# Mutations at the interface of a minibinder and a bacterial Cys-tRNA(Pro)/Cys-tRNA(Cys) deacylase

The starting design is a helical minibinder of 65 residues, modelled against a bacterial Cys-tRNA(Pro)/Cys-tRNA(Cys) deacylase.

Target sequence: MSKKVSKTNAARILDTLKISYELKEYEVDLENLGAVSVANKTGQDISSIYKTIVCQSDDFEYLVALVSGDKTLNLKLLAKEAGVKRVELINLKNLEKITGYIRGGCSPIGMKKAFPTFIDSDILNLNSVLVSAGLRGKQLMICVKDLILATNAKVCKIS

Starting design: MDEEKKKLIKEIMRILRTPFADNMFEVLDKISVSDLKEMIEKLKKIKDPEEKQVIFFEYVRKANQ

This is the structural model for those sequences.
């Protein structure tokens, strides 16, 4: 019996690019949307779960950062790597308008527009990682090299 | 790398909205100058980021064969 009916837009894009991935489903805990809950529900190491964080620079461009679930995004390092004066987290009430995704379901793949994307260099210590598939309760397990190419990301120290 | 190739790679990065980065430079450096020029011509005709990624992956894969 196939469960392919519930593919996400991010997964469809990976299919179009002929990138291998595994779609991992888990039971959503609406009181705990963060990476710790995702790690517990999927049985995956929190260090392999990568958070998608949307930011805005002082020149009002949106930036996307990916950092491990056990790390904190360093906004000053991100500003340096992006060549801007200052970077701030967006107001999450605007996340869906900006990306097309909701909190706890924001994928780095398939956003409404192409945004410059930065991935923490710690990712290079892993072969595969999990990122949101674009819906709460769904994660994509994907090869690190493929994720970097699929997002056209700069790999740099941002945590 | 010669200066012509570097300019072509920077143009592709600009079209793809890729931050300037050594990791992406290394990827694109594997593509021949003639293929980089062809890639730019195709990318300039495309507005949809997903279609741009299809073209990008086609050339990256060709270069790695």

The binder's loop from Arg17 to Ala21 lies across target Ala114, Pro116, Phe118, Asn152 and Lys154. In its second helix, Asn23 hydrogen-bonds to the backbone of target Ala153 and Val155, and Val27 rests on target Leu149. Its fourth helix sets Gln53, Phe56 and Phe57 against a hydrophobic patch formed by target Leu17, Ile19, Leu149 and Ala150.

All structures and binding effects described here are computed, not measured. Each variant is compared with its parent, the best design up to that point, and mutations always refer to the binder.

## Met24→Gln

The predicted effect of Met24→Gln is negative. Methionine packs against target Asn152, whereas glutamine only grazes that residue and Leu149. The polar amide apparently gives up packing without finding a hydrogen bond in return.

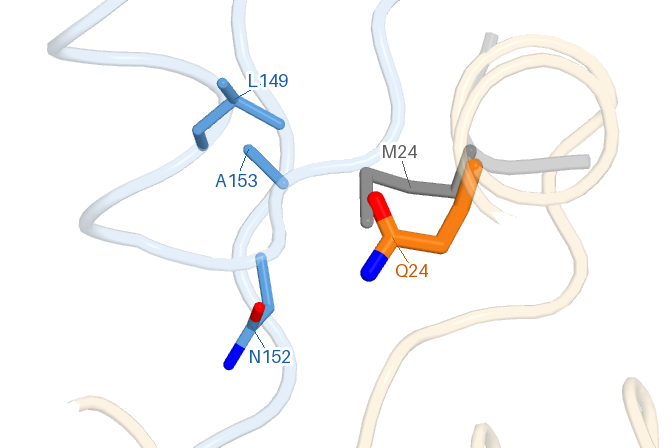
Met24→Gln near target Leu149, Asn152 and Ala153, with the old side chain in gray, the new one in orange and target residues in blue. The close-ups each come from a single predicted structure, whose polar contacts are dashed; only those that persist from model to model count as bonds in the text.

## Phe20→Tyr

Phe20→Tyr is predicted to be neutral. The loop phenylalanine scarcely reaches target Lys154. Tyrosine gains a hydrogen bond to it, but through the backbone, so the added hydroxyl seems to contribute little.

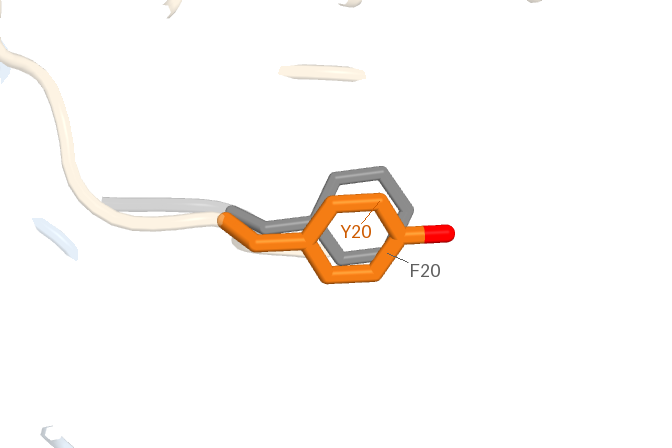
Phe20→Tyr, with no target residue near enough to be drawn.

## Arg17→Met/Gln53→Arg

Predicted affinity falls sharply with Arg17→Met/Gln53→Arg. Met17 still rests on target Ala114 but cannot form the arginine's salt bridge with target Glu61. Arg53 retains contact with target Leu17 and the Ala150 backbone, yet loses the glutamine's hydrogen bonds to Asn152 and the Leu149 backbone. Either change could be costly.

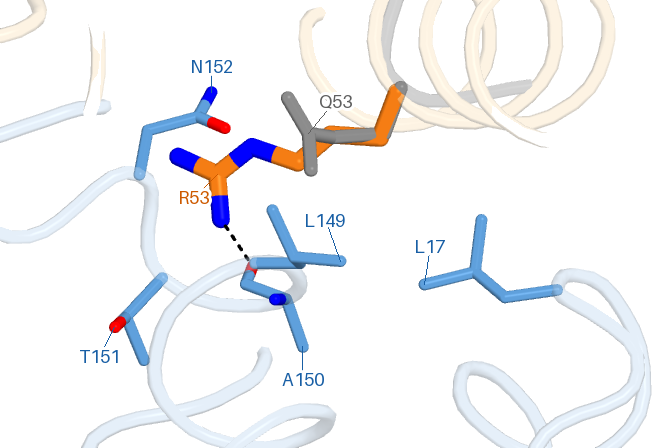
Gln53→Arg among target Leu17, Leu149, Ala150 and Asn152.

## Arg17→Leu

Arg17→Leu is predicted to be deleterious. Like methionine, leucine keeps the packing on target Ala114 and loses the salt bridge with target Glu61. A long, charged side chain seems to suit this loop position better than a purely hydrophobic one.

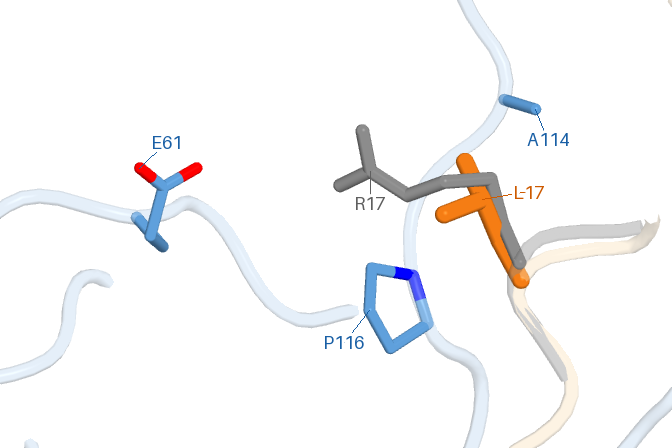
Arg17→Leu near target Glu61, Ala114 and Pro116.

## Phe20→Val/Phe57→Met

Predicted binding is stronger with Phe20→Val/Phe57→Met, and this variant becomes the parent. Val20 makes the backbone hydrogen bond to target Lys154 that brought tyrosine no benefit. Met57 keeps the ring's packing on target Ile19 and Leu149 but gives up Leu17 and Ala150, while binder Gln53 loses its bond to the Ala150 backbone. Flexible methionine may fit the patch with less strain, but the contacts do not explain the gain, and neither mutation can be credited alone.

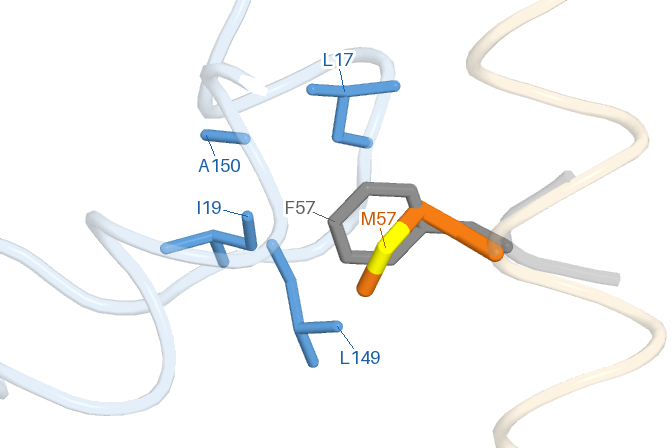
Phe57→Met against target Leu17, Ile19, Leu149 and Ala150.

## Gln53→Asn

Gln53→Asn is predicted to destabilize the complex severely. In the parent, glutamine packs on target Leu17 and hydrogen-bonds to Asn152 and the Leu149 backbone. With asparagine the binder adopts a different pose, in which residue 53 touches target Cys143 and bonds to Lys145. One methylene shorter, the side chain probably cannot span its former partners.

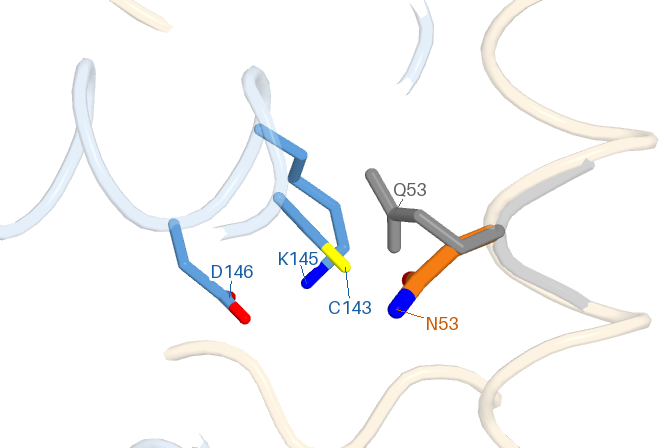
Gln53→Asn near target Cys143, Lys145 and Asp146, with the old binder laid onto the new pose.

## Arg17→Val/Thr18→Asn

Arg17→Val/Thr18→Asn lowers predicted affinity. Val17 packs on target Ala114, Phe115 and Pro116. Asn18 adds a hydrogen bond to the backbone of target Asn152, against which binder Leu16 now also settles. These added contacts do not account for the decline. In this parent Arg17 only brushes Pro116 and lacks its salt bridge, so any preference for arginine may also reflect the loop's shape or solvation.

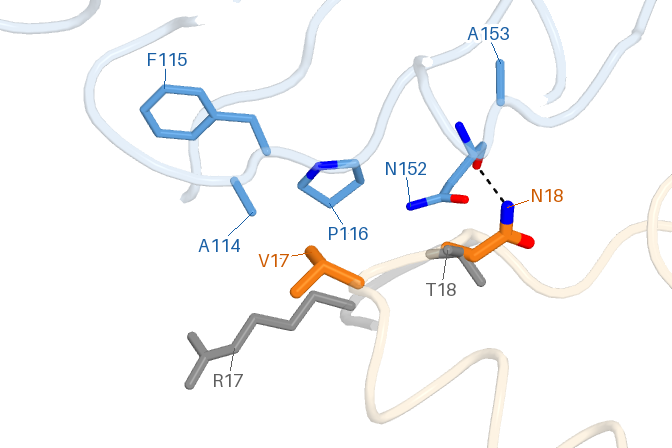
Arg17→Val/Thr18→Asn beside target Ala114, Phe115, Pro116 and Asn152.

## Gln53→Asn/Phe56→Lys

Predicted binding is essentially unchanged by Gln53→Asn/Phe56→Lys. Asn53 keeps only the hydrogen bond to target Asn152. Lys56 exchanges the ring's packing on target Leu149 for bonds to that residue's backbone and to Asn152, the same partners Gln53 has in the parent. Given the large predicted loss with Asn53 alone, lysine appears to compensate by reaching in from the next helical turn.

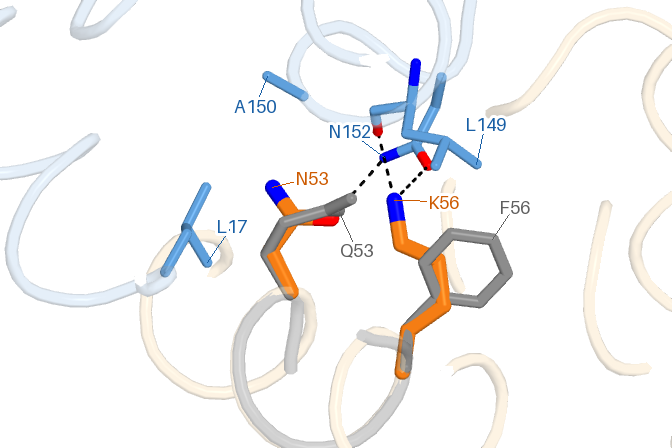
Gln53→Asn/Phe56→Lys near target Leu17, Leu149, Ala150 and Asn152.

## Met24→Gln/Phe56→Lys

The combination Met24→Gln/Phe56→Lys is predicted to be neutral. This time Gln24 packs on target Asn152 and Ala153 and bonds to the Ala153 backbone. Lys56 again engages Asn152 and the Leu149 backbone, and binder Gln53 regains its bond to Ala150. Glutamine at 24 may be tolerable when its amide finds a partner, although both the parent and residue 56 differ from its earlier test.

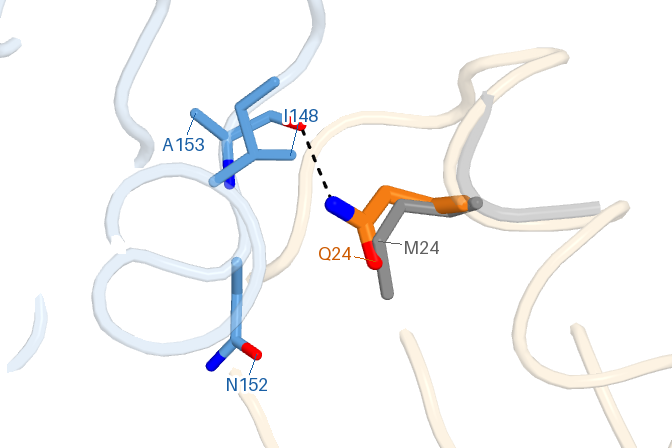
Met24→Gln beside target Ile148, Asn152 and Ala153.

## Phe56→Lys

On its own, Phe56→Lys has no appreciable predicted effect. Hydrogen bonds to target Asn152 and the Leu149 backbone replace the aromatic packing, while binder Gln53 shifts its backbone partner from Leu149 to Ala150. The exchange seems even, suggesting that lysine adds little when glutamine already serves this site.

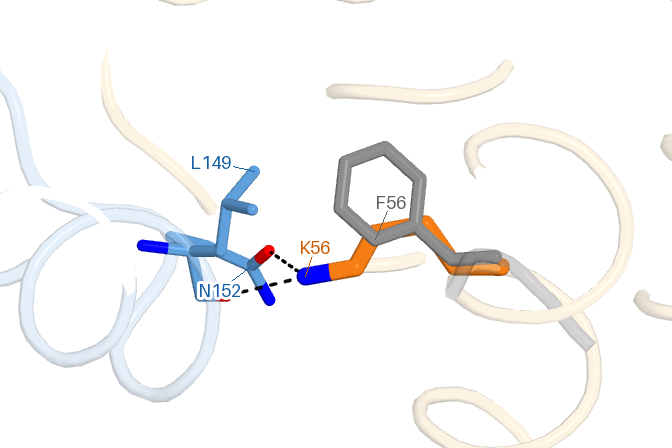
Phe56→Lys next to target Leu149 and Asn152.

## Glu50→Asp/Val54→Asn

The predicted effect of Glu50→Asp/Val54→Asn is strongly negative. Glu50 forms a salt bridge with target Arg12 and packs on Ile13, but aspartate makes no stable contact. Val54 lies just within reach of target Thr16 and Leu17, whereas Asn54 bonds to Asn127, outside the original site. Binder Pro49, Phe56 and Met57 also lose packing. Short polar residues may suit this helix face poorly, though their separate effects are unknown.

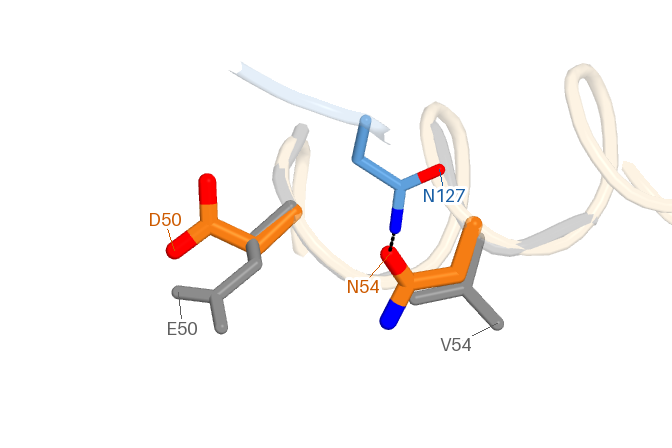
Glu50→Asp/Val54→Asn with target Asn127, the old binder laid onto the new pose.

## Glu50→Gln

Predicted affinity holds steady with Glu50→Gln. Glutamine preserves the packing on target Ile13 without the salt bridge to Arg12, and binder Thr18 gains a bond to the backbone of target Asn152. The charge pair appears dispensable, as solvent-exposed salt bridges often are.

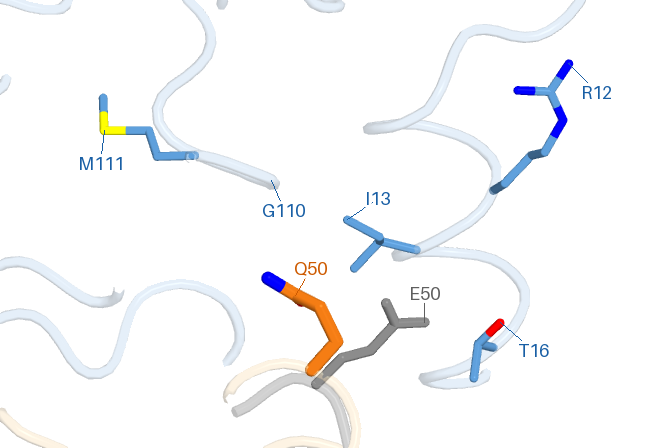
Glu50→Gln near target Arg12, Ile13 and Thr16.

## Pro19→Leu/Arg61→Val

Pro19→Leu/Arg61→Val is predicted to be highly deleterious. No reliable pose emerges, so only the parent's contacts offer clues. There, Pro19 sits against target Pro116, Phe118 and Lys154, and its ring probably stiffens the loop. Arg61 packs on target Lys18 and bonds to the backbone of Leu17 and Lys18 at the end of a helix, which valine's side chain cannot do. Either loss might be responsible.

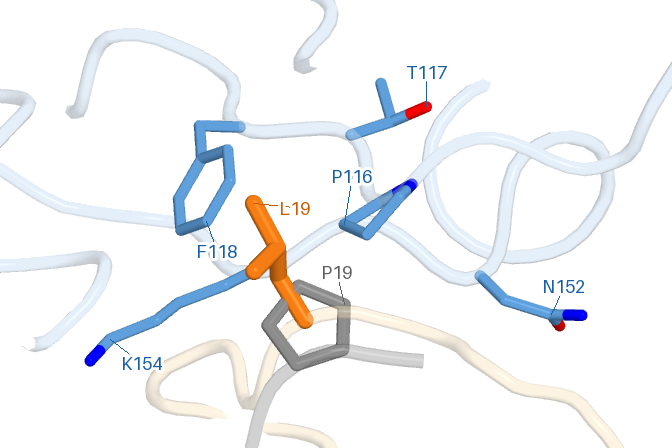
Pro19→Leu near target Pro116, Phe118 and Lys154, with the variant laid onto the parent's pose.

## Glu50→Ala

Glu50→Ala leaves predicted binding about where it was. Alanine loses the salt bridge to target Arg12 but still touches Ile13. Binder Val54 now packs on target Thr16 and Leu17, while Met57 loses Ile19. Neither charge nor length seems necessary at 50, so the predicted loss with Glu50→Asp/Val54→Asn more plausibly reflects Asn54 or aspartate's low helix propensity.

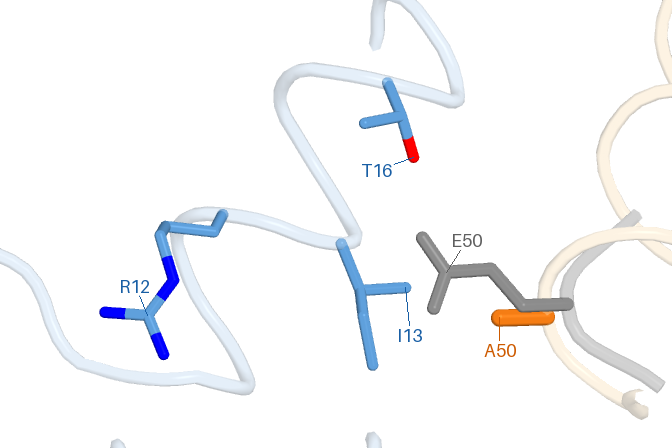
Glu50→Ala beside target Arg12, Ile13 and Thr16.

## Ala21→Asp/Gln53→Met

With Ala21→Asp/Gln53→Met, predicted binding is much weaker, and the binder cannot be placed with confidence. Aspartate introduces a charge where alanine packs on target Lys154, and the possibility of an ion pair evidently offers no rescue. Methionine is similar in length to glutamine but cannot replace its hydrogen bonds to target Asn152 and the Leu149 backbone. That loss is a plausible cause, though it is not isolated here.

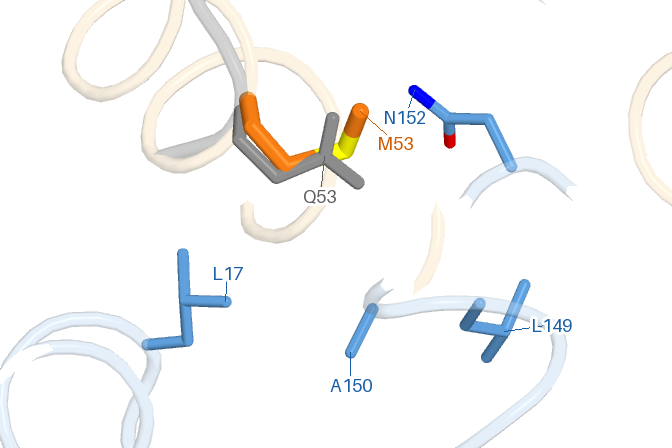
Gln53→Met near target Leu17, Leu149, Ala150 and Asn152, with the variant laid onto the parent's pose.

## Glu50→Asp/Gln53→Ser

Glu50→Asp/Gln53→Ser is predicted to destabilize the complex greatly, and the pose is again uncertain. Serine is probably too short to span target Leu17, Leu149 and Asn152 as glutamine does. Aspartate may add to the damage where Glu50 meets target Arg12 and Ile13, since both variants containing it fare badly, but it is never tested alone.

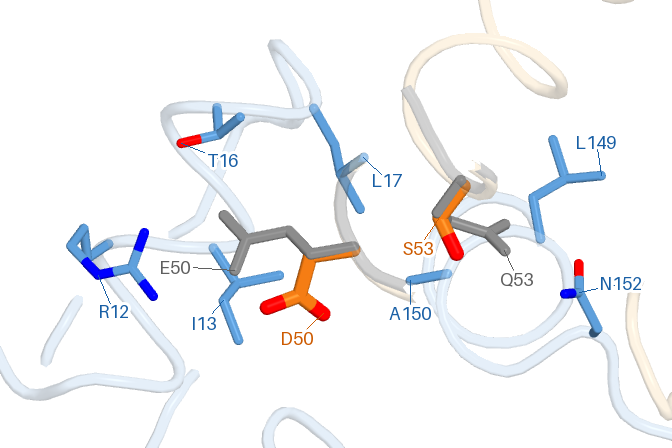
Glu50→Asp/Gln53→Ser near target Arg12, Ile13, Leu17, Leu149 and Asn152, with the variant laid onto the parent's pose.

## Thr18→Ala

Thr18→Ala is predicted to be beneficial and is carried forward. Alanine packs on target Asn152 as threonine does, and binder Leu16 now joins it there. The smaller side chain may let the loop settle more closely. Leu16 makes the same contact in the unfavorable Arg17→Val/Thr18→Asn variant, however, so that contact alone does not guarantee a gain.

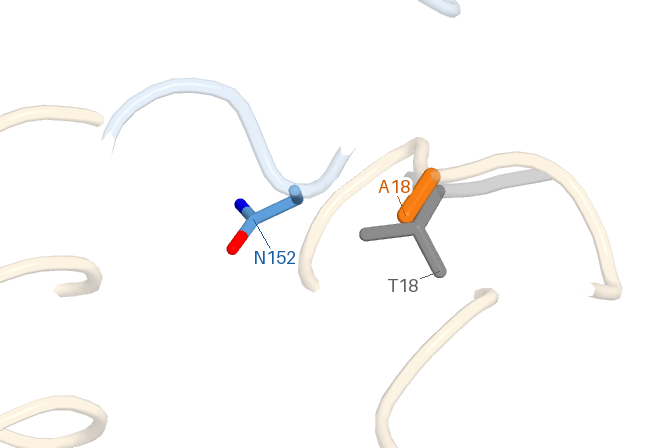
Thr18→Ala against target Asn152.

## The final design: Thr18→Ala/Phe20→Val/Phe57→Met

The best design overall carries Thr18→Ala/Phe20→Val/Phe57→Met. Its predicted binding is far stronger than that of the starting design, and its interface is modelled with confidence.

Final sequence: MDEEKKKLIKEIMRILRAPVADNMFEVLDKISVSDLKEMIEKLKKIKDPEEKQVIFMEYVRKANQ

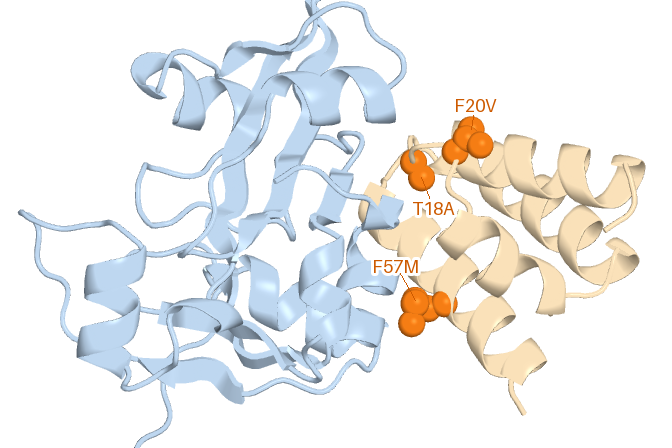
The final complex, with the target in pale blue, the binder in pale orange and the side chains that differ from the start as orange spheres.

## What the predictions favor

The predictions favor a binder that covers the hydrophobic patch around target Leu17, Ile19 and Leu149 while hydrogen-bonding to Asn152 and the nearby backbone. Glutamine at binder position 53 does both, and its only tolerated replacement is asparagine supported by Lys56. Otherwise, position 56 accepts phenylalanine or lysine about equally. Methionine at 57 is favored together with valine at 20, and methionine is the safer choice at 24.

In the loop, the preference is for small alanine at 18 and for arginine at 17. Pro19, Ala21 and Arg61 are best retained, although the evidence comes only from double mutants. Asn23 and Val27 keep their target contacts in the final design but remain untested. Position 50 accepts glutamate, glutamine or alanine.

The changes to avoid are hydrophobic replacements at 17, loss of the hydrogen-bonding reach of Gln53 without compensation and, more tentatively, aspartate at 50 or asparagine at 54. Additional contacts alone are a poor guide to predicted affinity on this surface.